Designing a minibinder against a Halomonas helix-turn-helix protein

The target was a helix-turn-helix protein from Halomonas, possibly a single domain of a longer chain.

Target sequence: MGSEEFRVANKEWAKREFPKRLLRLAIEKHGYSEDDHYGVNKDIAELLGVSRSAVTRWMGGVVPGIENLMAIADAYETTPAHLVGNDDAPPGQFSLSALEESIPRPLLIHVLTVMSELRTNATNLTDAWFAEATVRLLELVSQKPEMSPQEIMGHAYELLKKGPAGEEKNGSQS

The starting minibinder had 64 residues: MVTFRVYLHKGEIIVVADDPDGFDDPETRAMALLIAIRAAIENGVDLRNVFLYPRDEDDDDDRR

Predicted structure:
């Protein structure tokens, strides 16, 4: 089981998944077959109120912008996540539902507020590392919901001090 | 500095970067995850219904 990570609709994944999923939805909605769907791009363009050239580009692997993605999802009664293949998650994915059962919402907001304040004081750390530390802290709290505010702060400090790969030894020279 | 927009669409949260290659950068992805988690909490959205989308704008000629 790999490390927990969101299944992100990145550029390359969306390029492969979106045209396949759009075509499947369009074949079903407009009454085509998988073997014979000549003219389906015209039906897509008419339903959405877009140019046929836009649909041709999408079918060729150009990912739509956010407004068209949402319009396509509405027209084909699906979700933006399904269209770009972001609706499958590996087993063991971090779940917000499980997180909300594990810690109260005000505490979650408190953790985020504390980390934001510590970011202001940790100018030698990257935003990416700071965000990773925040996610790791949320994972710890979800596993141990009885953790005190003092323990949360202690873990936050230790995560920020360590850095991604022993950064703490290098970052104190100046 | 990459900036983000957050969309709430039919119970989903979509985080879009103003740079379409932005999510290839680990730093940008980490910031987007933080923003997504906060938005999900504020809107009562399951984290499985939150995702990062690489493209903000459509082409001008898409909407004839």
């Amino acid at each position: 089981m790999g490390s927990e990570e969101f299944r992100v609709a990145n550029k390359e994944w969306a390029k492969r998944e979106f045209p396949k999923r759009l075509l499947r939805l369009a074949i079903e909605k407009h009454g085509y077959s998988e073997d014979d769907h000549y003219g389906v791009n015209k039906d897509i363009a008419e339903l959405l109120g877009v140019s046929r050239s836009a649909v041709t580009r999408w079918m060729g692997g150009v990912v739509p912008g956010i407004e068209n993605l949402m319009a396509i999802a509405d027209a084909y009664e699906t979700t933006p996540a399904h269209l770009v293949g972001n609706d499958d998650a590996p087993p063991g994915q971090f779940s917000l539902s499980a997180l909300e059962e594990s810690i109260p919402r005000p505490l979650l907001i408190h953790v985020l507020t504390v980390m934001s304040e510590l970011r202001t004081n940790a100018t030698n750390l990257t935003d990416a590392w700071f965000a990773e530390a925040t996610v790791r802290l949320l994972e710890l709290v979800s596993q141990k919901p009885e953790m005190s505010p003092q323990e949360i702060m202690g873990h936050a400090y230790e995560l920020l001090k360590k850095g991604p790969a022993g950064e703490e030894k290098n970052g104190s020279q100046s | 500095m990459v900036t983000f927009r957050v969309y709430l669409h039919k119970g989903e949260i979509i985080v879009v970067a103003d740079d379409p290659d932005g999510f290839d950068d680990p730093e940008t992805r980490a910031m987007a995850l933080l923003i997504a988690i906060r938005a999900a909490i504020e809107n009562g959205v399951d984290l499985r219904n939150v995702f990062l989308y690489p493209r903000d704008e459509d082409d001008d000629d898409d909407r004839r």

The site was largely helical. The binder's strands lay against target I66, M70 and P80, its first helix reached target R105, L108 and L112, and its acidic tail approached target G65 and N68. Nothing was measured: all structures were predicted, and each outcome came from comparing their computed interface scores. Every round placed mutations in the best design so far.

1. The first round changed K to R at position 10 and I to L at position 41, and the design was predicted to bind better. In a binder loop, R10 kept lysine's salt bridge to target D74, while also lying against A73, E77 and T78 and hydrogen-bonding to the T78 backbone. Arginine's broad, donor-rich tip plausibly suited this acidic edge. In the first helix, L41 still touched target R105 but exchanged L108 for I109 and lost a backbone hydrogen bond. Both mutations were carried forward.

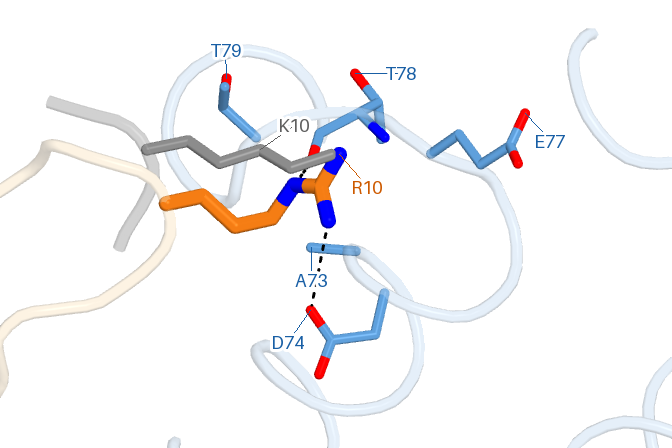
K to R at position 10 beside target A73, D74, E77 and T78, with the old side chain gray, the new one orange and target residues blue. These views use one predicted model apiece and draw its polar contacts as dashes; some don't hold up in repeat predictions, and the text doesn't count them.

2. With M to H at position 1 and A to L at position 30, the ranking was essentially unchanged. Neither terminal residue engaged the target. In the first helix, alanine had grazed target A131 and leucine reached V135, but the added nonpolar contact brought no evident advantage. Neither mutation was kept.

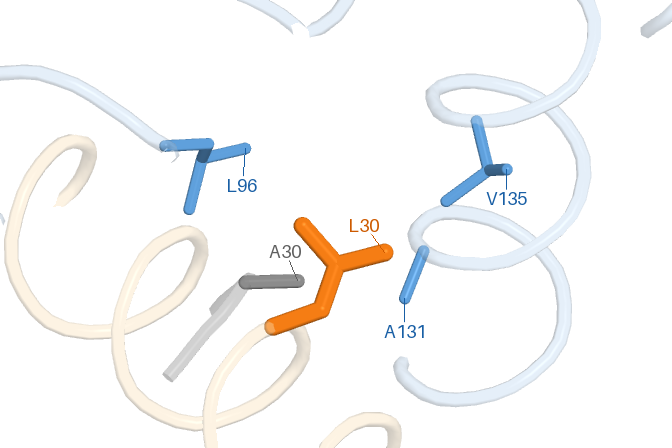
A to L at position 30, with target L96, A131 and V135.

3. Changing D to N at position 61 and R to M at position 63 was predicted to weaken binding, and the pair was dropped. Both sat in the binder's second helix. Position 61 remained free of contacts, while position 63 went from brushing target S51 to brushing G49 and V50. Binder P54 lost target A9, but these small differences offered little explanation.

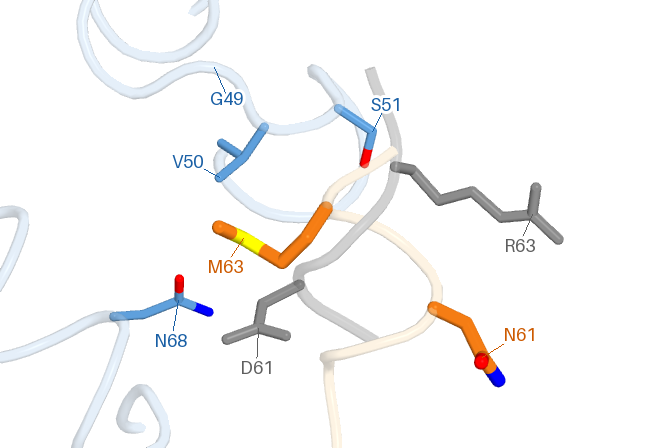
R to M at position 63 and D to N at position 61, near target G49, V50, S51 and N68.

4. F to L at position 51 and D to E at position 58 gave a design that was inferior by the score and was set aside. On the third strand, L51 retained target P80, A81 and N86 and added V84. E58 preserved the hydrogen bonds to target G65 and N68. The cost may have lain nearby, where binder L52 and P54 both lost hold of target A9.

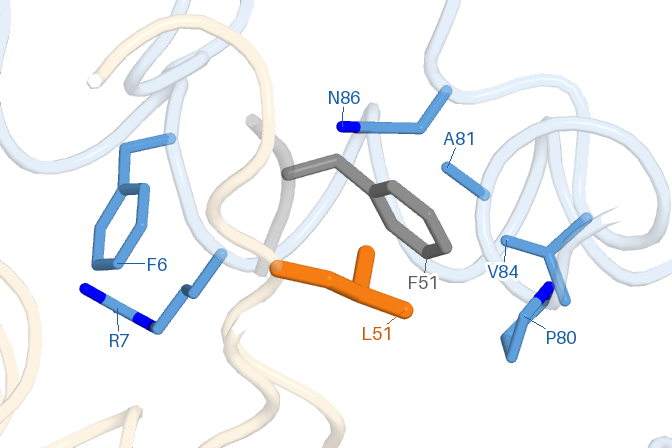
F to L at position 51, with target P80, A81, V84 and N86.

5. Three mutations, R to A at position 48, V to I at position 50 and D to N at position 58, together ranked worse. Position 48 had no contact either way, and I50 gained one with target L96. However, N58 lost aspartate's hydrogen bonds to target N68 and the G65 backbone, suggesting that a carboxylate was the more suitable acceptor there. None was retained.

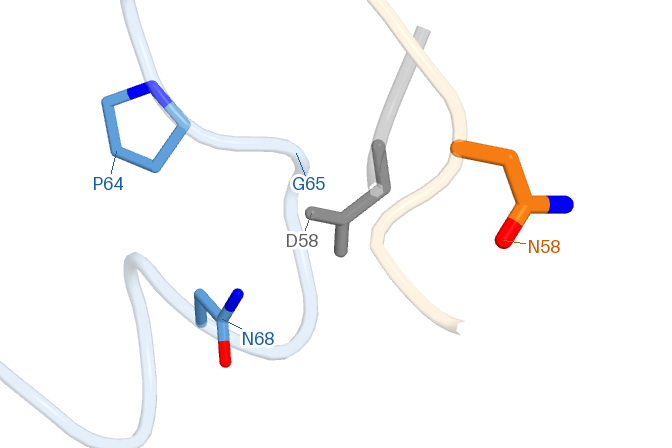
D to N at position 58, near target P64, G65 and N68.

6. The design with D to G at position 56 and E to M at position 57 was predicted to bind worse and was discarded. G56 gave up light contacts with target V63 and G65, while M57 settled against target K11 and V63. The binder shifted, and its P54 left target A9 and K11. Glycine may have loosened the loop leading into the second helix.

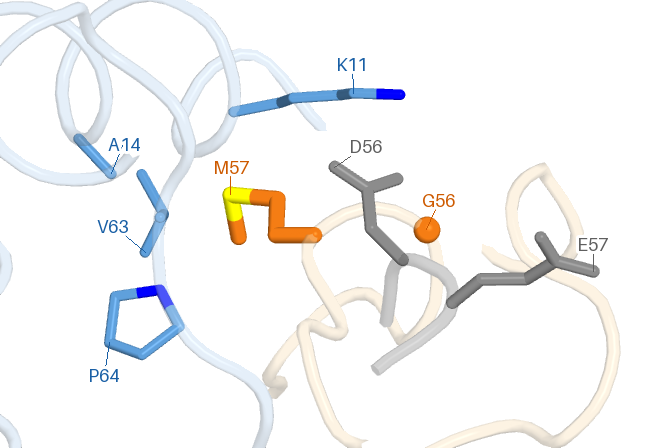
E to M at position 57 and D to G at position 56, near target K11 and V63, with the old binder overlaid on the new pose.

7. L to I at position 33, paired with D to P at position 46, was predicted to strengthen binding, and both were adopted. Leucine had made no lasting contact, whereas I33 met the hydrophobic target residues F6 and V135. P46 only skimmed target E100, though it may have stiffened its loop. The binder moved, bringing A30 and M31 of its first helix onto target E132 and A128. This wider footprint perhaps outweighed the approach of binder E27 to the similarly charged E132.

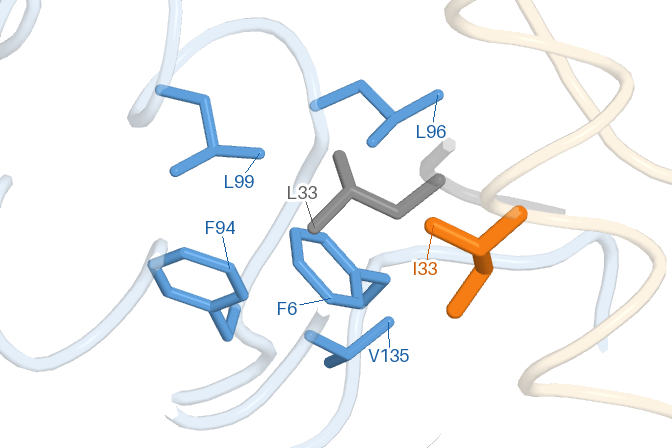
L to I at position 33, among target F6, F94, L96, L99 and V135.

8. Replacing E with Q at position 12 and R with Y at position 63 ranked worse, so neither stayed. On the second strand, Q12 kept a hydrogen bond to the backbone of target A81 but lost glutamate's bond to T79. Binder positions 63 and 59 also lost their hydrogen bonds to target N68. Polar anchoring thus thinned in two places, and either could have mattered.

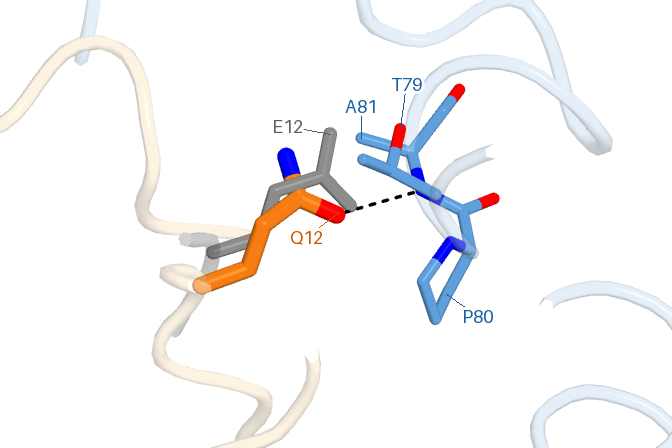
E to Q at position 12, beside target T79, P80 and A81.

9. This round combined E to V at position 27, L to N at position 47 and D to N at position 62, and was predicted to bind far worse. Binder L47 had nestled among target L96, L99, E100 and L108; polar asparagine, a poor match for leucines, kept only L96. N62 lost every steady contact, including a salt bridge to target R57, and V27 left target A128. The pose shifted as well, so no single loss could be blamed. All three were rejected.

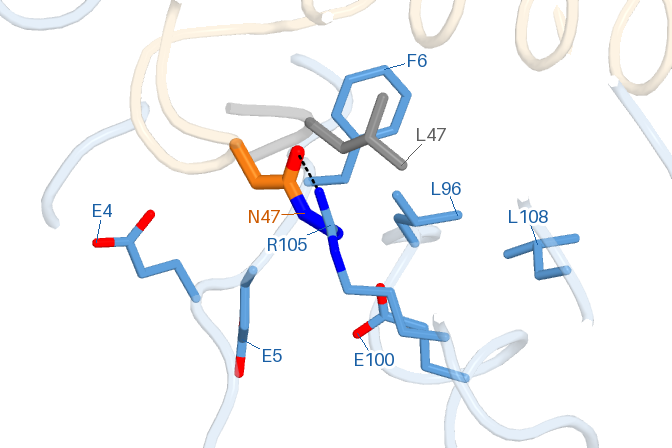
L to N at position 47, with target F6, L96, E100 and L108.

10. A to R at position 30, I to Y at position 37 and D to F at position 59 proved inferior by the score and were abandoned. R30 traded target A131 and E132 for V135, Y37 traded L108 for I109 and L112, and F59 exchanged a hydrogen bond to target N68 for contacts with K11 and V63. The added bulk may have displaced the binder, whose H9, R10 and E12 each lost an interaction.

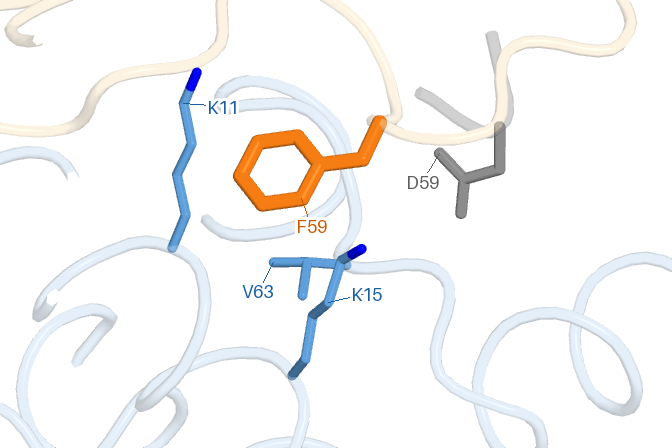
D to F at position 59, near target K11, K15 and V63, with the old binder overlaid on the new pose.

11. Predicted binding weakened with M to A at position 31 and L to Y at position 34, and neither was kept. In the first helix, methionine had spanned target D127, A128 and A131, while alanine scarcely reached A131. Y34 touched the same target residues as leucine, F130, A131 and T134, so its ring apparently did not make up for the lost coverage.

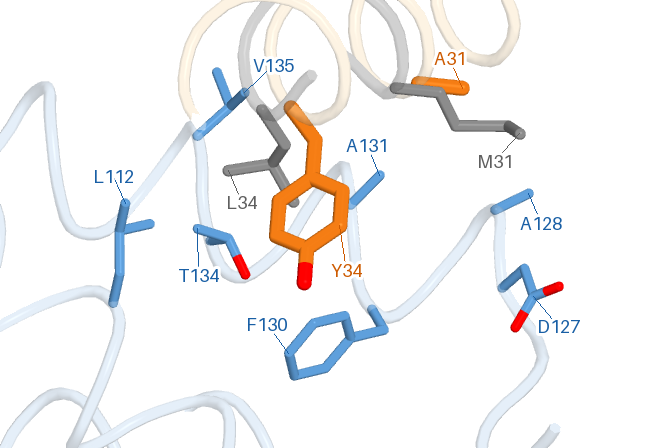
L to Y at position 34 and M to A at position 31, facing target D127, A128, F130, A131 and T134.

12. L to V at position 34, D to S at position 56 and D to E at position 58 were together superior by the score, and all were carried forward. V34 held target A131 and T134 but released F130. Where aspartate had simply rested on target V63, S56 hydrogen-bonded to the backbone of V63 and G65. D58 had by now lost its contacts; the longer E58 lay against target W58 and P64 and hydrogen-bonded to W58, G65 and N68. This network probably offset the loss of binder D62's salt bridge to target R57. Since E58 also appeared in round 4, any benefit seemed to depend on its surroundings.

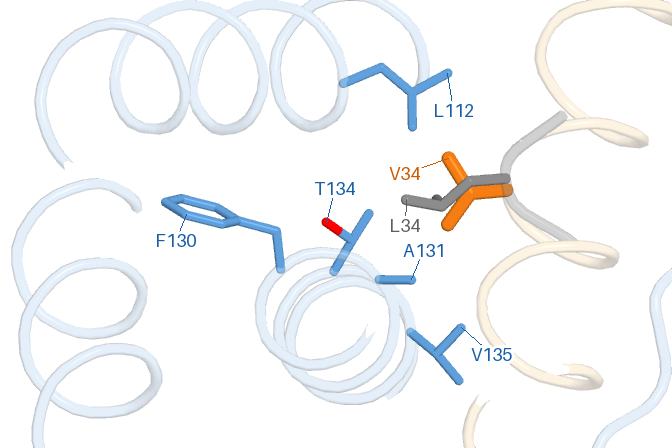
L to V at position 34, with target F130, A131 and T134.

13. D to N at position 21 and G to D at position 44 left predicted binding about the same and were not adopted. Both lay in binder loops. Position 21 made no steady contact before or after, and D44 merely approached target R105, forming no salt bridge despite the opposite charges.

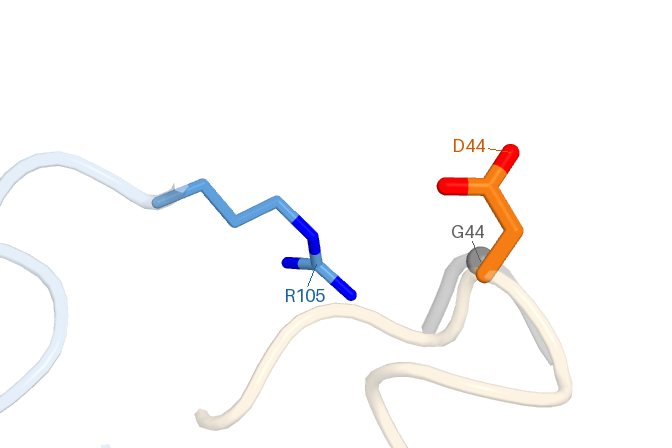
G to D at position 44, near target R105.

14. The pairing of R to A at position 10 and M to I at position 31 ranked worse and was dropped. I31 preserved methionine's contacts with target D127, A128 and A131. A10 lost all of arginine's, including the salt bridge to target D74, making it the likelier cause.

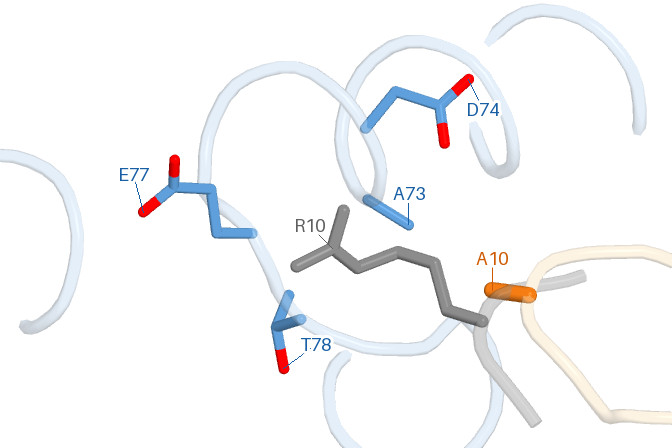
R to A at position 10, opposite target A73, D74, E77 and T78.

15. D to N at position 21, this time with E to D at position 57, made no appreciable difference to the score. N21 again lacked contacts, and the shorter acid at position 57 brushed target K11 instead of V62. Both positions appeared peripheral, and the best design so far stood.

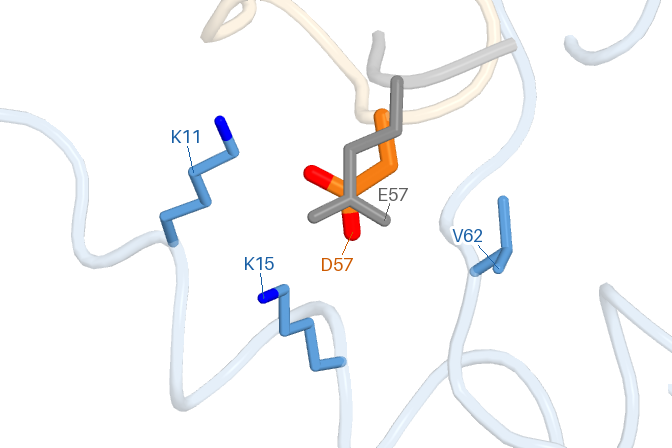
E to D at position 57, near target K11, K15 and V62.

16. A design bearing A to G at position 32 and F to L at position 51 ranked about level and was not taken up. Position 32 stayed clear of the target. L51 kept target P80 and N86 and swapped A81 for V84, suggesting that this patch accepted a hydrophobic side chain without a ring.

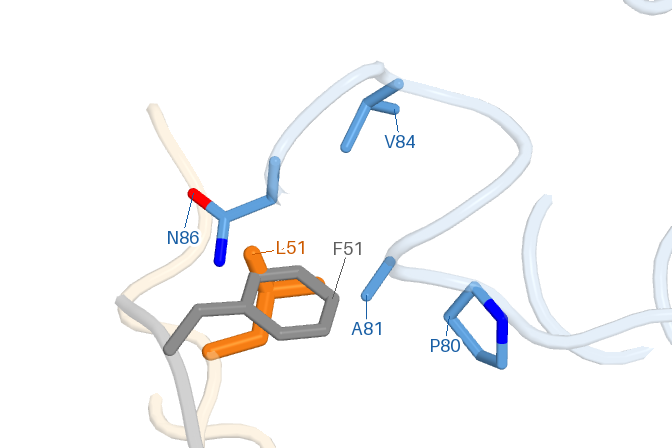
F to L at position 51, against target P80, A81, V84 and N86.

17. E to K at position 12 and L to F at position 41 were predicted to weaken binding and were discarded. K12 lost glutamate's hydrogen bonds to target T79 and A81, as expected when a donor replaces an acceptor. F41 added target L112 but lost a backbone hydrogen bond to R105. Binder H9 and R10 also shed contacts.

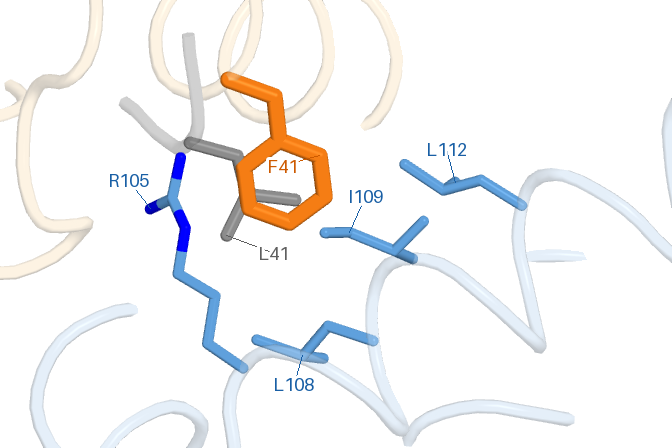
L to F at position 41, among target R105, L108, I109 and L112.

18. R to A at position 10, now with E to F at position 27, was inferior by the score and was not kept. F27 removed the like-charge pairing with target E132 and lay against A128, E132 and P164. That apparently could not compensate for A10, which again forfeited the interactions around target D74.

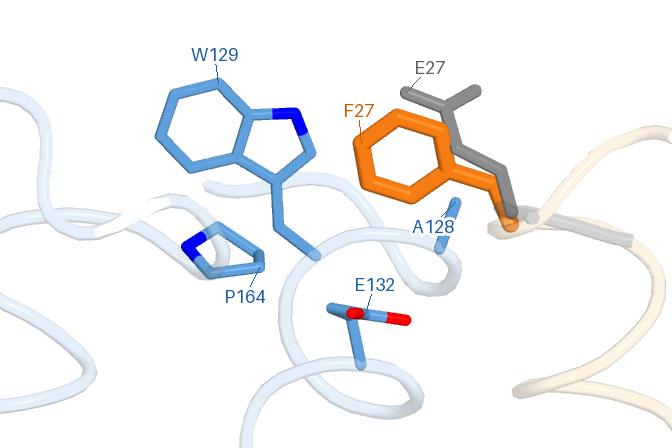
E to F at position 27, with target A128, E132 and P164.

The best design overall came from round 12 and carried R10, I33, V34, L41, P46, S56 and E58. It ranked far better than the start, with a confidently predicted interface.

Final sequence: MVTFRVYLHRGEIIVVADDPDGFDDPETRAMAIVIAIRAALENGVPLRNVFLYPRSEEDDDDRR

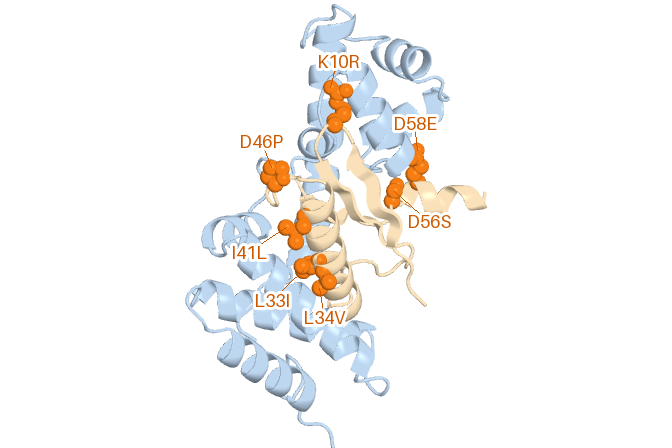
The final complex, with the target pale blue, the binder pale orange and side chains that differ from the start as orange spheres.

The predictions favored a hydrophobic center with polar anchors, although mutations always came in groups, so individual roles remained inferences. Binder Y7, I14, V16 and Y53 covered the surface around target I66, and F or L at position 51 covered P80. Nonpolar binder M31, I33 and V34 lined the target helix bearing A131 and V135, while I37, L41 and L47 met the patch around L96 and L108.

At the edges, the predictions favored arginine at binder position 10, beside H9 and facing target D74, and glutamate at position 12 to accept hydrogen bonds from target T79 and A81. A small hydroxyl at position 56 with glutamate at 58 suited the target's V63 to G65 loop. The mutations to avoid, judging from the lower-ranked designs, were those that removed these anchors, shortened position 31 to alanine, made position 47 polar, or added several bulky side chains at once.